The target was a DUF6894 domain-containing protein from Methylobacterium.

Target sequence (residues cited without a prefix): MPRYFFDVHDGGPEFDDTGTELAGPDESYAKARSLLPDIAREEIPRNGDHRTFTVLVKDENGQPVYSATLTYAGIRLQR

Starting antibody Fv (chains H: and L:, each numbered sequentially): VH: QVQLVQSGAEVKKPGASVKVSCKAFGYFALITKIHWVRQAPGQGLEWVGWINMDDGGTNYAQKFQGRVTMTRDTSISTAYMELSRLRSDDTAVYYCARSRYYKKYLDIWGQGTMVTVSS VL: DIQMTQSPSSVSASVGDRVTIACRASESINNYLNWYQQRPGKAPQLLIYAASSLESGVPSRFSGSGSGTDFTLTINSLQPEDFATYYCQQGYTLRLTFGGGTKLEIK

Predicted structure:
Amino acid sequence: MPRYFFDVHDGGPEFDDTGTELAGPDESYAKARSLLPDIAREEIPRNGDHRTFTVLVKDENGQPVYSATLTYAGIRLQR
Amino acid sequence: QVQLVQSGAEVKKPGASVKVSCKAFGYFALITKIHWVRQAPGQGLEWVGWINMDDGGTNYAQKFQGRVTMTRDTSISTAYMELSRLRSDDTAVYYCARSRYYKKYLDIWGQGTMVTVSS
Amino acid sequence: DIQMTQSPSSVSASVGDRVTIACRASESINNYLNWYQQRPGKAPQLLIYAASSLESGVPSRFSGSGSGTDFTLTINSLQPEDFATYYCQQGYTLRLTFGGGTKLEIK
Repeated sequence: MPRYFFDVHDGGPEFDDTGTELAGPDESYAKARSLLPDIAREEIPRNGDHRTFTVLVKDENGQPVYSATLTYAGIRLQR
Repeated sequence: QVQLVQSGAEVKKPGASVKVSCKAFGYFALITKIHWVRQAPGQGLEWVGWINMDDGGTNYAQKFQGRVTMTRDTSISTAYMELSRLRSDDTAVYYCARSRYYKKYLDIWGQGTMVTVSS
Repeated sequence: DIQMTQSPSSVSASVGDRVTIACRASESINNYLNWYQQRPGKAPQLLIYAASSLESGVPSRFSGSGSGTDFTLTINSLQPEDFATYYCQQGYTLRLTFGGGTKLEIK
């Protein structure tokens, strides 16, 4: 099975040096889409009003095959 | 809030095996690694290995290769560490701890499980 | 595997003192250096990650510095609750390694 690597960027890169065996690229896109909300759910309550999370999916050759970004932007409406 | 709760203390004889469990509460992300770290009485921390809760992949410290097996049951959010052919110098507190989303640090720790190996 | 060397192995200090603990890696680990506090009879707790980033809830009197091979944990204005053992840990490789620990005793 092909192996895909899911690097996460949330203020600096977190490189995936383990990877995950998946049937193909469509499965890697689906995994990236599930990963971002899980990260956001844990991180946003810990750290204020502005967070950006990017996942970069790479294949075994280091080639980028997918990128997705989730942004949280809260605004305090006092005054 | 995530908590890791470990199984109770064990007393074993040399040559036996022990299996320690680590159950996560309030935790849902499958890409989390559960690490096992042991501490012999009066000694420092020694990393045993990790299991990826997502795919069950493992990595063990060289010292434990061939004696340790880590497994998980995602349906109950639980990781297991089994150590075989126990020796008296395996007497230690065994902690589980997590790292999340490929982060390289252990932000939540279990309470520890004392494993005593004596004749 | 990457060896982590901590110094000193123990230190005695008074409340209000500034204490510095060193950690050295056998090869470059960039900033993948973490610090843990372990109070007697308790599990370790993450204190600092990525060499200098404070974990949530950690008092600002704790700070970390360094990169590459040489790292430092500093405690400014030591408090009675800081009486503990401190461990460094590298996360650069798949196989993690810990320093030998530094026991901080308050006089």

All structures and binding effects below are model predictions, and experiments might show otherwise.

## Mutant 1

H:Y101D replaced a CDR-H3 tyrosine that lay against I39, and L:L94H replaced a CDR-L3 leucine that rested on D17. Predicted affinity fell sharply, and the starting Fv remained the working design. No reliable binding mode emerged. An aspartate probably suited this hydrophobic site and its acidic rim poorly, although either substitution could have been responsible.

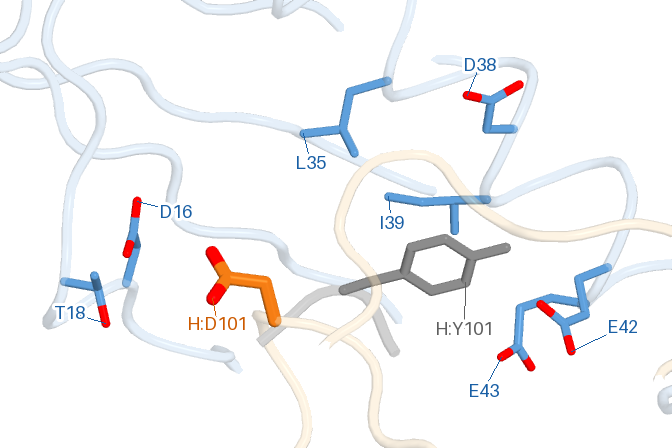
H:Y101D is overlaid on the earlier pose, with the old side chain gray, the new one orange and target residues, including L35, D38 and I39, blue. Throughout, dashed lines are the polar contacts of just the one model drawn; a bond that most other predictions lack is treated as absent in the text.

## Mutant 2

In CDR-H3, H:S99N changed a serine with no lasting target contact. H:R100L removed an arginine that formed salt bridges with E42 and E43 but also lay near the positive R46. Predicted binding was improved, and this became the working design.

H:L100 still leaned on E42, while H:N99 found no partner. Elsewhere, H:K33 gained a hydrogen bond to T18, H:Y102 gained one to E43, and H:Y101 met L35. Relief of repulsion from R46 may have outweighed the lost salt bridges, but the substitutions were not tested separately.

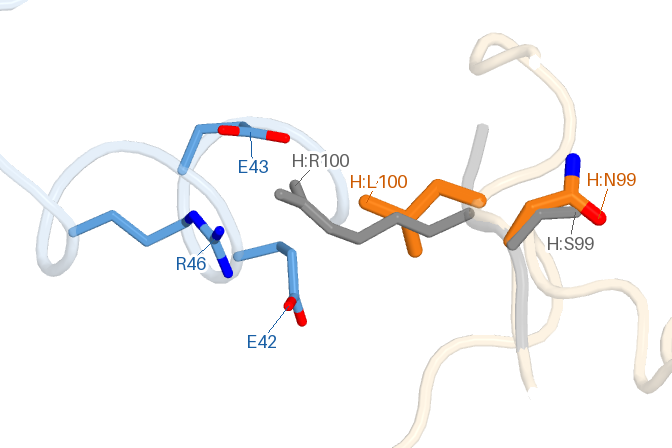
H:R100L and H:S99N are shown with target residues E42, E43 and R46.

## Mutant 3

H:A29H enlarged a CDR-H1 residue that had no steady contact, and H:D54Q neutralized the CDR-H2 aspartate paired with K31. The pair was predicted to destabilize the complex and was dropped. H:Q54 hydrogen-bonded to T20 and K31, perhaps a poor exchange for a salt bridge. H:H29 reached D38, but H:I31 lost its contact there.

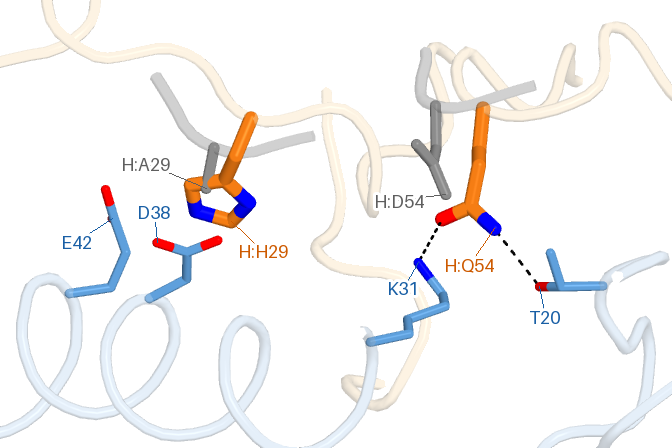
H:D54Q and H:A29H appear with T20, K31, D38 and E42.

## Mutant 4

H:K104A removed a CDR-H3 lysine that formed a salt bridge with D17 and a hydrogen bond to the F15 backbone. L:L94Y enlarged the leucine touching D17. Predicted affinity was far lower, and the mutant was discarded. The Fv could not be placed reliably, possibly because both substitutions disturbed its hold on the same acidic loop.

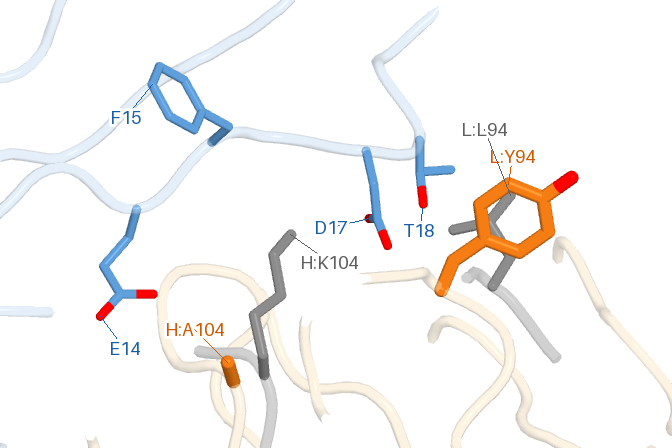
L:L94Y and H:K104A are drawn with E14, F15, D17 and T18.

## Mutant 5

H:Y101F took the hydroxyl from the ring against L35. H:Y102R replaced a tyrosine that contacted V8 and I39 and hydrogen-bonded to E43. Together they were expected to reduce affinity and were not kept.

H:F101 touched V8 and L35, while H:R102 formed salt bridges with D10, E14 and E43. The new charge pairs apparently did not make up for losing an aromatic ring over V8 and I39.

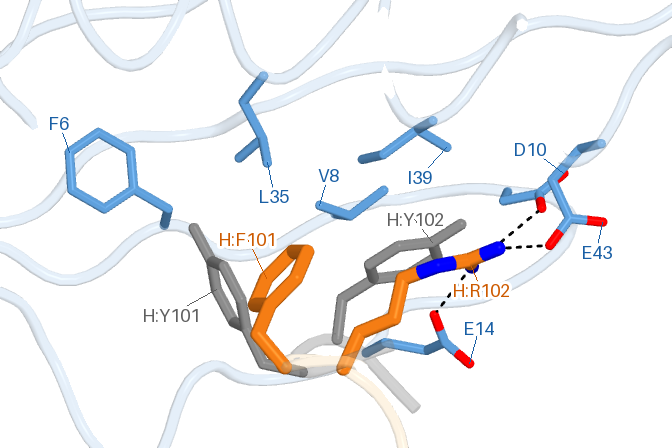
H:Y102R and H:Y101F are shown among V8, D10, E14, L35, I39 and E43.

## Mutant 6

H:K104L replaced the lysine that engaged F15 and D17, and L:L94F replaced the leucine beside D17. Predicted binding was greatly reduced, so the working design stood. Again there was no dependable model of the complex. Mutants 4 and 6 both lacked the lysine, suggesting that its charged amino group mattered, but both also put an aromatic ring at L:94.

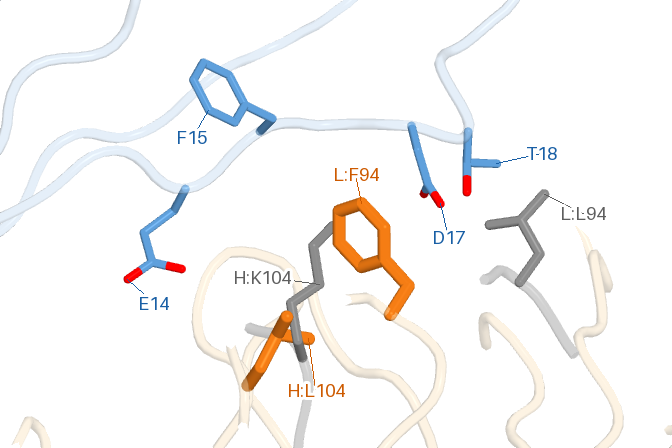
H:K104L and L:L94F appear with E14, F15, D17 and T18.

## Mutant 7

H:Y27F altered a CDR-H1 residue that grazed R41 and E42, and H:D55N a CDR-H2 residue that brushed G19 and T20. L:L94F again replaced the leucine on D17. Predicted affinity fell, and the set was dropped.

H:F27 stayed peripheral, H:N55 hydrogen-bonded to the G19 backbone, and L:F94 kept the D17 contact. These contacts did not explain the decline. However, a defined complex survived with L:F94, pointing to the missing lysine as the larger problem in mutant 6.

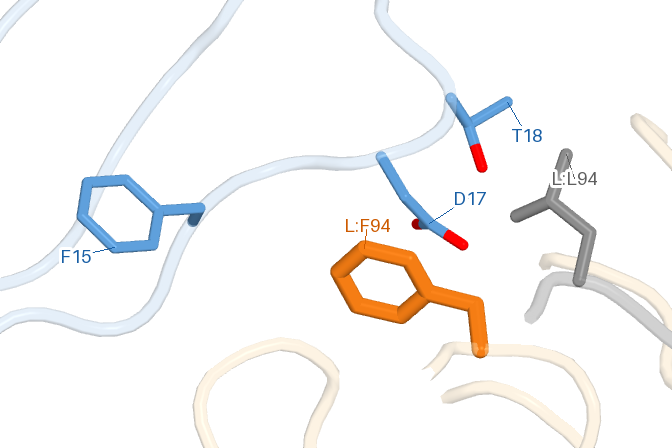
L:L94F is shown with F15, D17 and T18.

## Mutant 8

H:W50S removed a CDR-H2 tryptophan in light contact with T18, and H:Y102V shortened the residue spanning V8, I39 and E43. Predicted affinity was lower, and neither was retained. H:S50 made no steady contact, while H:V102 touched V8, E14 and D16. Valine probably lacked the reach to engage I39 and E43, though losing the tryptophan may also have contributed.

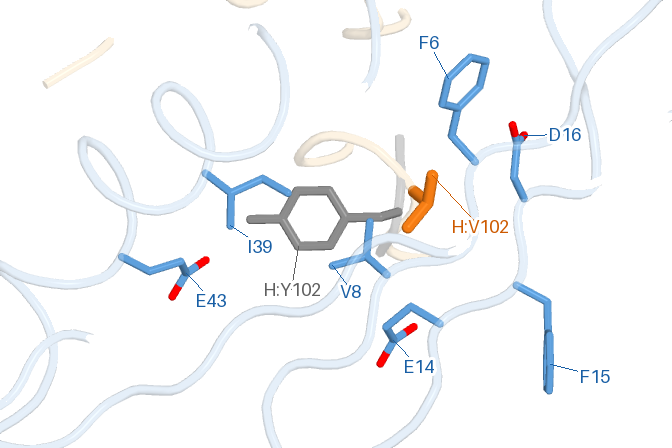
H:Y102V is drawn with V8, E14, D16, I39 and E43.

## Mutant 9

L:Y32T changed a CDR-L1 tyrosine that skimmed F15, and L:S56L a CDR-L2 serine with no target partner. Predicted binding was essentially unchanged, and the working design stayed as it was. Neither new residue engaged the target, suggesting that both positions were peripheral.

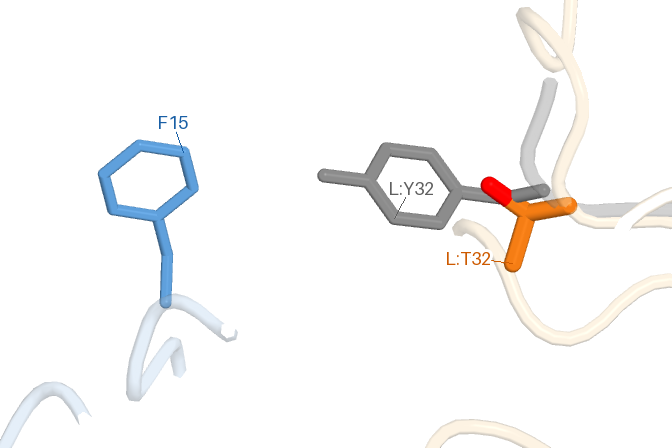
L:Y32T appears with target residue F15.

## Mutant 10

H:I31Y enlarged a CDR-H1 isoleucine resting on D38. H:Y102F removed the hydroxyl that bonded to E43 from the ring against V8 and I39. The combination was predicted to destabilize the complex and was set aside.

H:Y31 contacted K31 and L35 and hydrogen-bonded to S34, while H:F102 lay among F6, V8, D16 and L35. These new contacts evidently failed to compensate, perhaps because the original ones with D38, I39 and E43 held the helix better.

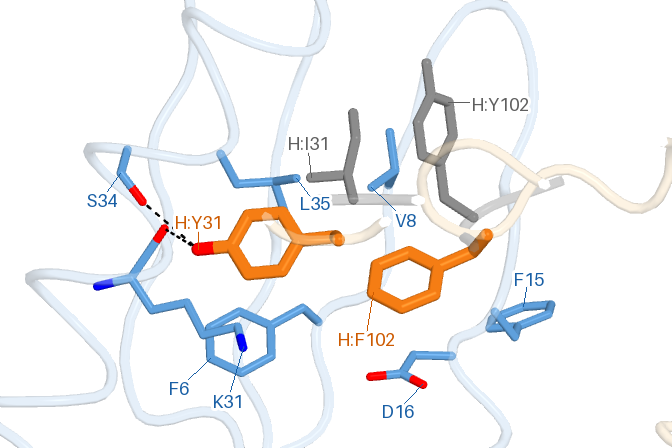
H:Y102F and H:I31Y are shown with F6, V8, D16, K31, S34 and L35.

## Mutant 11

H:I31N replaced the isoleucine on D38, H:R98D reversed the charge of a CDR-H3 arginine paired with E42 near R46, and H:L100D replaced the leucine against E42. The three were expected to reduce affinity severely and were rejected. No trustworthy pose was found. Two new carboxylates near E42 would probably repel it, compounding the loss of a salt bridge and nonpolar contacts.

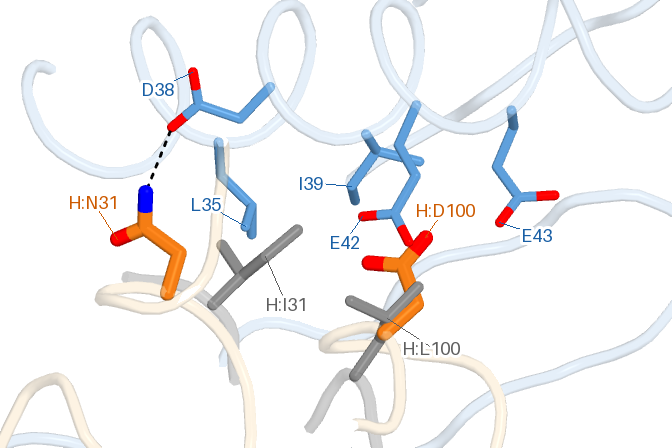
H:I31N and H:L100D appear with L35, D38, I39, E42 and E43.

## Mutant 12

L:N30S changed a CDR-L1 residue without steady contacts, and L:E55Q neutralized the CDR-L2 glutamate paired with R46. Predicted affinity held about level, and neither was carried forward. Neither new side chain contacted the target, while H:Y101 gained a hydrogen bond to the F6 backbone. The lost salt bridge may have been worth little, or the new bond may have offset it.

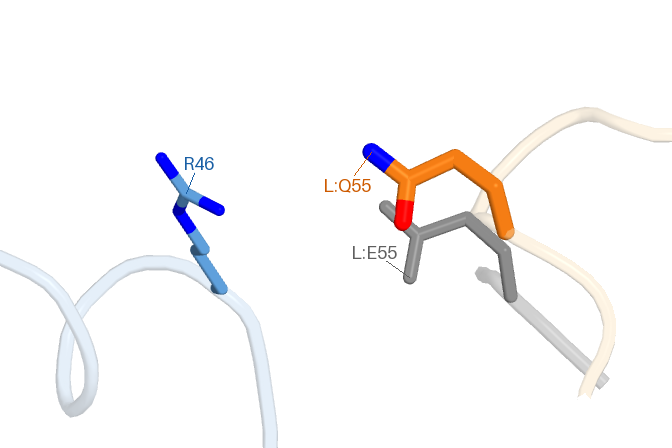
L:E55Q is drawn with target residue R46.

## Mutant 13

H:Y27E replaced the tyrosine at the fringe of R41 and E42, and L:L94K the leucine against D17. Predicted binding was about the same, leaving the working design in place. H:E27 formed a salt bridge with R41, whereas L:K94 only grazed D17 despite their opposite charges. A gain and a loss may have cancelled, or both effects may have been small.

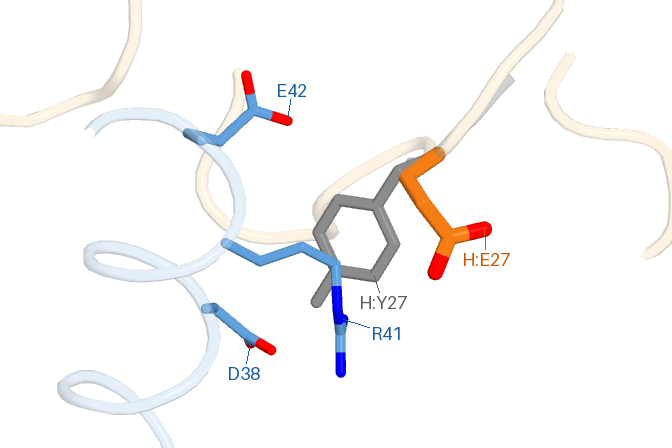
H:Y27E is shown with D38, R41 and E42.

## Mutant 14

H:L30N replaced a CDR-H1 leucine with no lasting contact, H:D55N the aspartate that brushed G19 and T20, and H:Y101F the tyrosine against L35. Predicted affinity rose markedly, and all three entered the working design.

H:N30 hydrogen-bonded to D38 and the S34 backbone, and nearby H:F28 gained contact with R41. H:F101 nestled among V8, L35 and I39, while H:N55 had no steady partner. H:Y101F and H:D55N had each appeared in an unfavorable mutant, so the asparagine anchoring CDR-H1 to the helix was the likeliest contributor, although no mutant isolated it.

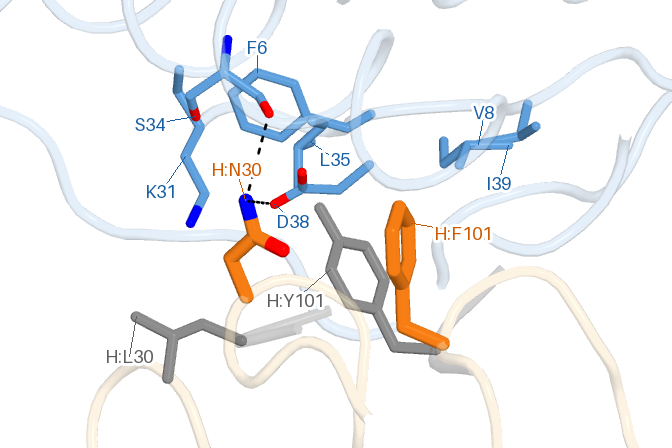
H:Y101F and H:L30N appear with V8, S34, L35, D38 and I39.

## Mutant 15

H:F28N removed the ring lying on D38 and R41, and H:N30H replaced the asparagine bonded to S34 and D38. Predicted affinity scarcely moved, and the pair was not adopted. H:N28 hydrogen-bonded to D38, while H:H30 bonded to S34 and D38 and touched L35. Histidine seemed able to fill the asparagine's role, and the new bond from H:N28 may have balanced the lost R41 contact.

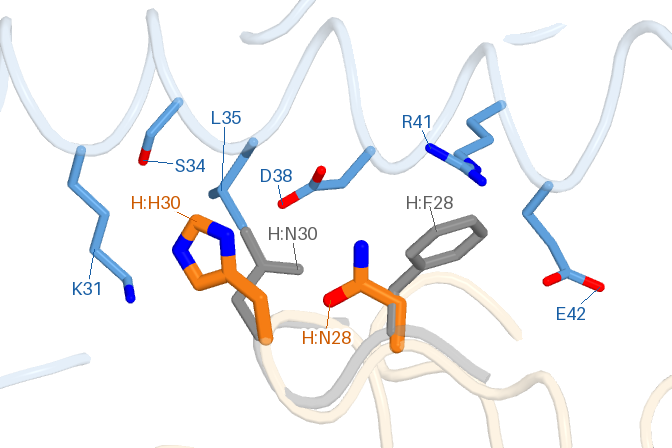
H:N30H and H:F28N are drawn with S34, L35, D38 and R41.

## Mutant 16

H:F101Y restored the hydroxyl to the ring among V8, L35 and I39, and L:L96W enlarged a CDR-L3 leucine with no steady target contact. The pair was predicted to stabilize the complex and joined the working design.

H:Y101 hydrogen-bonded to the F6 backbone and contacted F6, D16 and L35. H:W50 settled against T18, and H:Y102 and H:K103 against E14, though H:Y102 lay less snugly on E43. L:W96 did not engage the target but may have braced neighboring loops. The gain could have come from that support, the new hydrogen bond, or both.

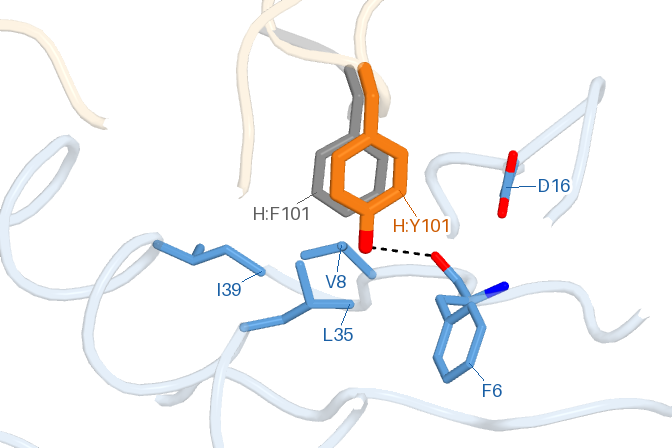
H:F101Y is shown with F6, V8, D16, L35 and I39.

## What the predictions favored

Mutant 16 was the best design overall, with predicted affinity far higher than that of the starting Fv. It carried H:L30N, H:D55N, H:S99N, H:R100L and L:L96W.

Final sequence: VH: QVQLVQSGAEVKKPGASVKVSCKAFGYFANITKIHWVRQAPGQGLEWVGWINMDNGGTNYAQKFQGRVTMTRDTSISTAYMELSRLRSDDTAVYYCARNLYYKKYLDIWGQGTMVTVSS VL: DIQMTQSPSSVSASVGDRVTIACRASESINNYLNWYQQRPGKAPQLLIYAASSLESGVPSRFSGSGSGTDFTLTINSLQPEDFATYYCQQGYTLRWTFGGGTKLEIK

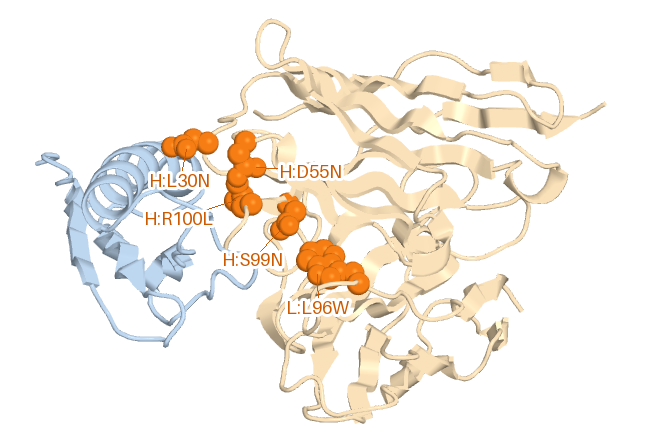
The whole final complex is shown with the target pale blue, the binder pale orange and side chains that differ from the start as orange spheres.

The predictions favored an interface carried mainly by CDR-H3 and CDR-H1, although the paired and triple substitutions left each position's role an inference. The hydrophobic patch of F6, V8, L35 and I39 was best served by aromatic rings: tyrosine or phenylalanine at H:101, and tyrosine at H:102, whose hydroxyl reached E43. Along the helix, the preferred residues were a hydrogen-bonding asparagine or histidine at H:30, isoleucine at H:31 and leucine at H:100. The best designs also kept complementary charges, with H:D54 facing K31, H:R98 facing E42 and H:K104 at the loop bearing F15 and D17.

The predictions disfavored mutants that put aspartates into CDR-H3, removed H:K104 or replaced H:Y102. Those with a ring at L:94 also fared poorly, whereas L:30, L:32, L:55 and L:56 tolerated the substitutions tried. Extra salt bridges did not ensure higher predicted affinity, which appeared to depend more on covering the hydrophobic patch and placing hydrogen bonds around its edge.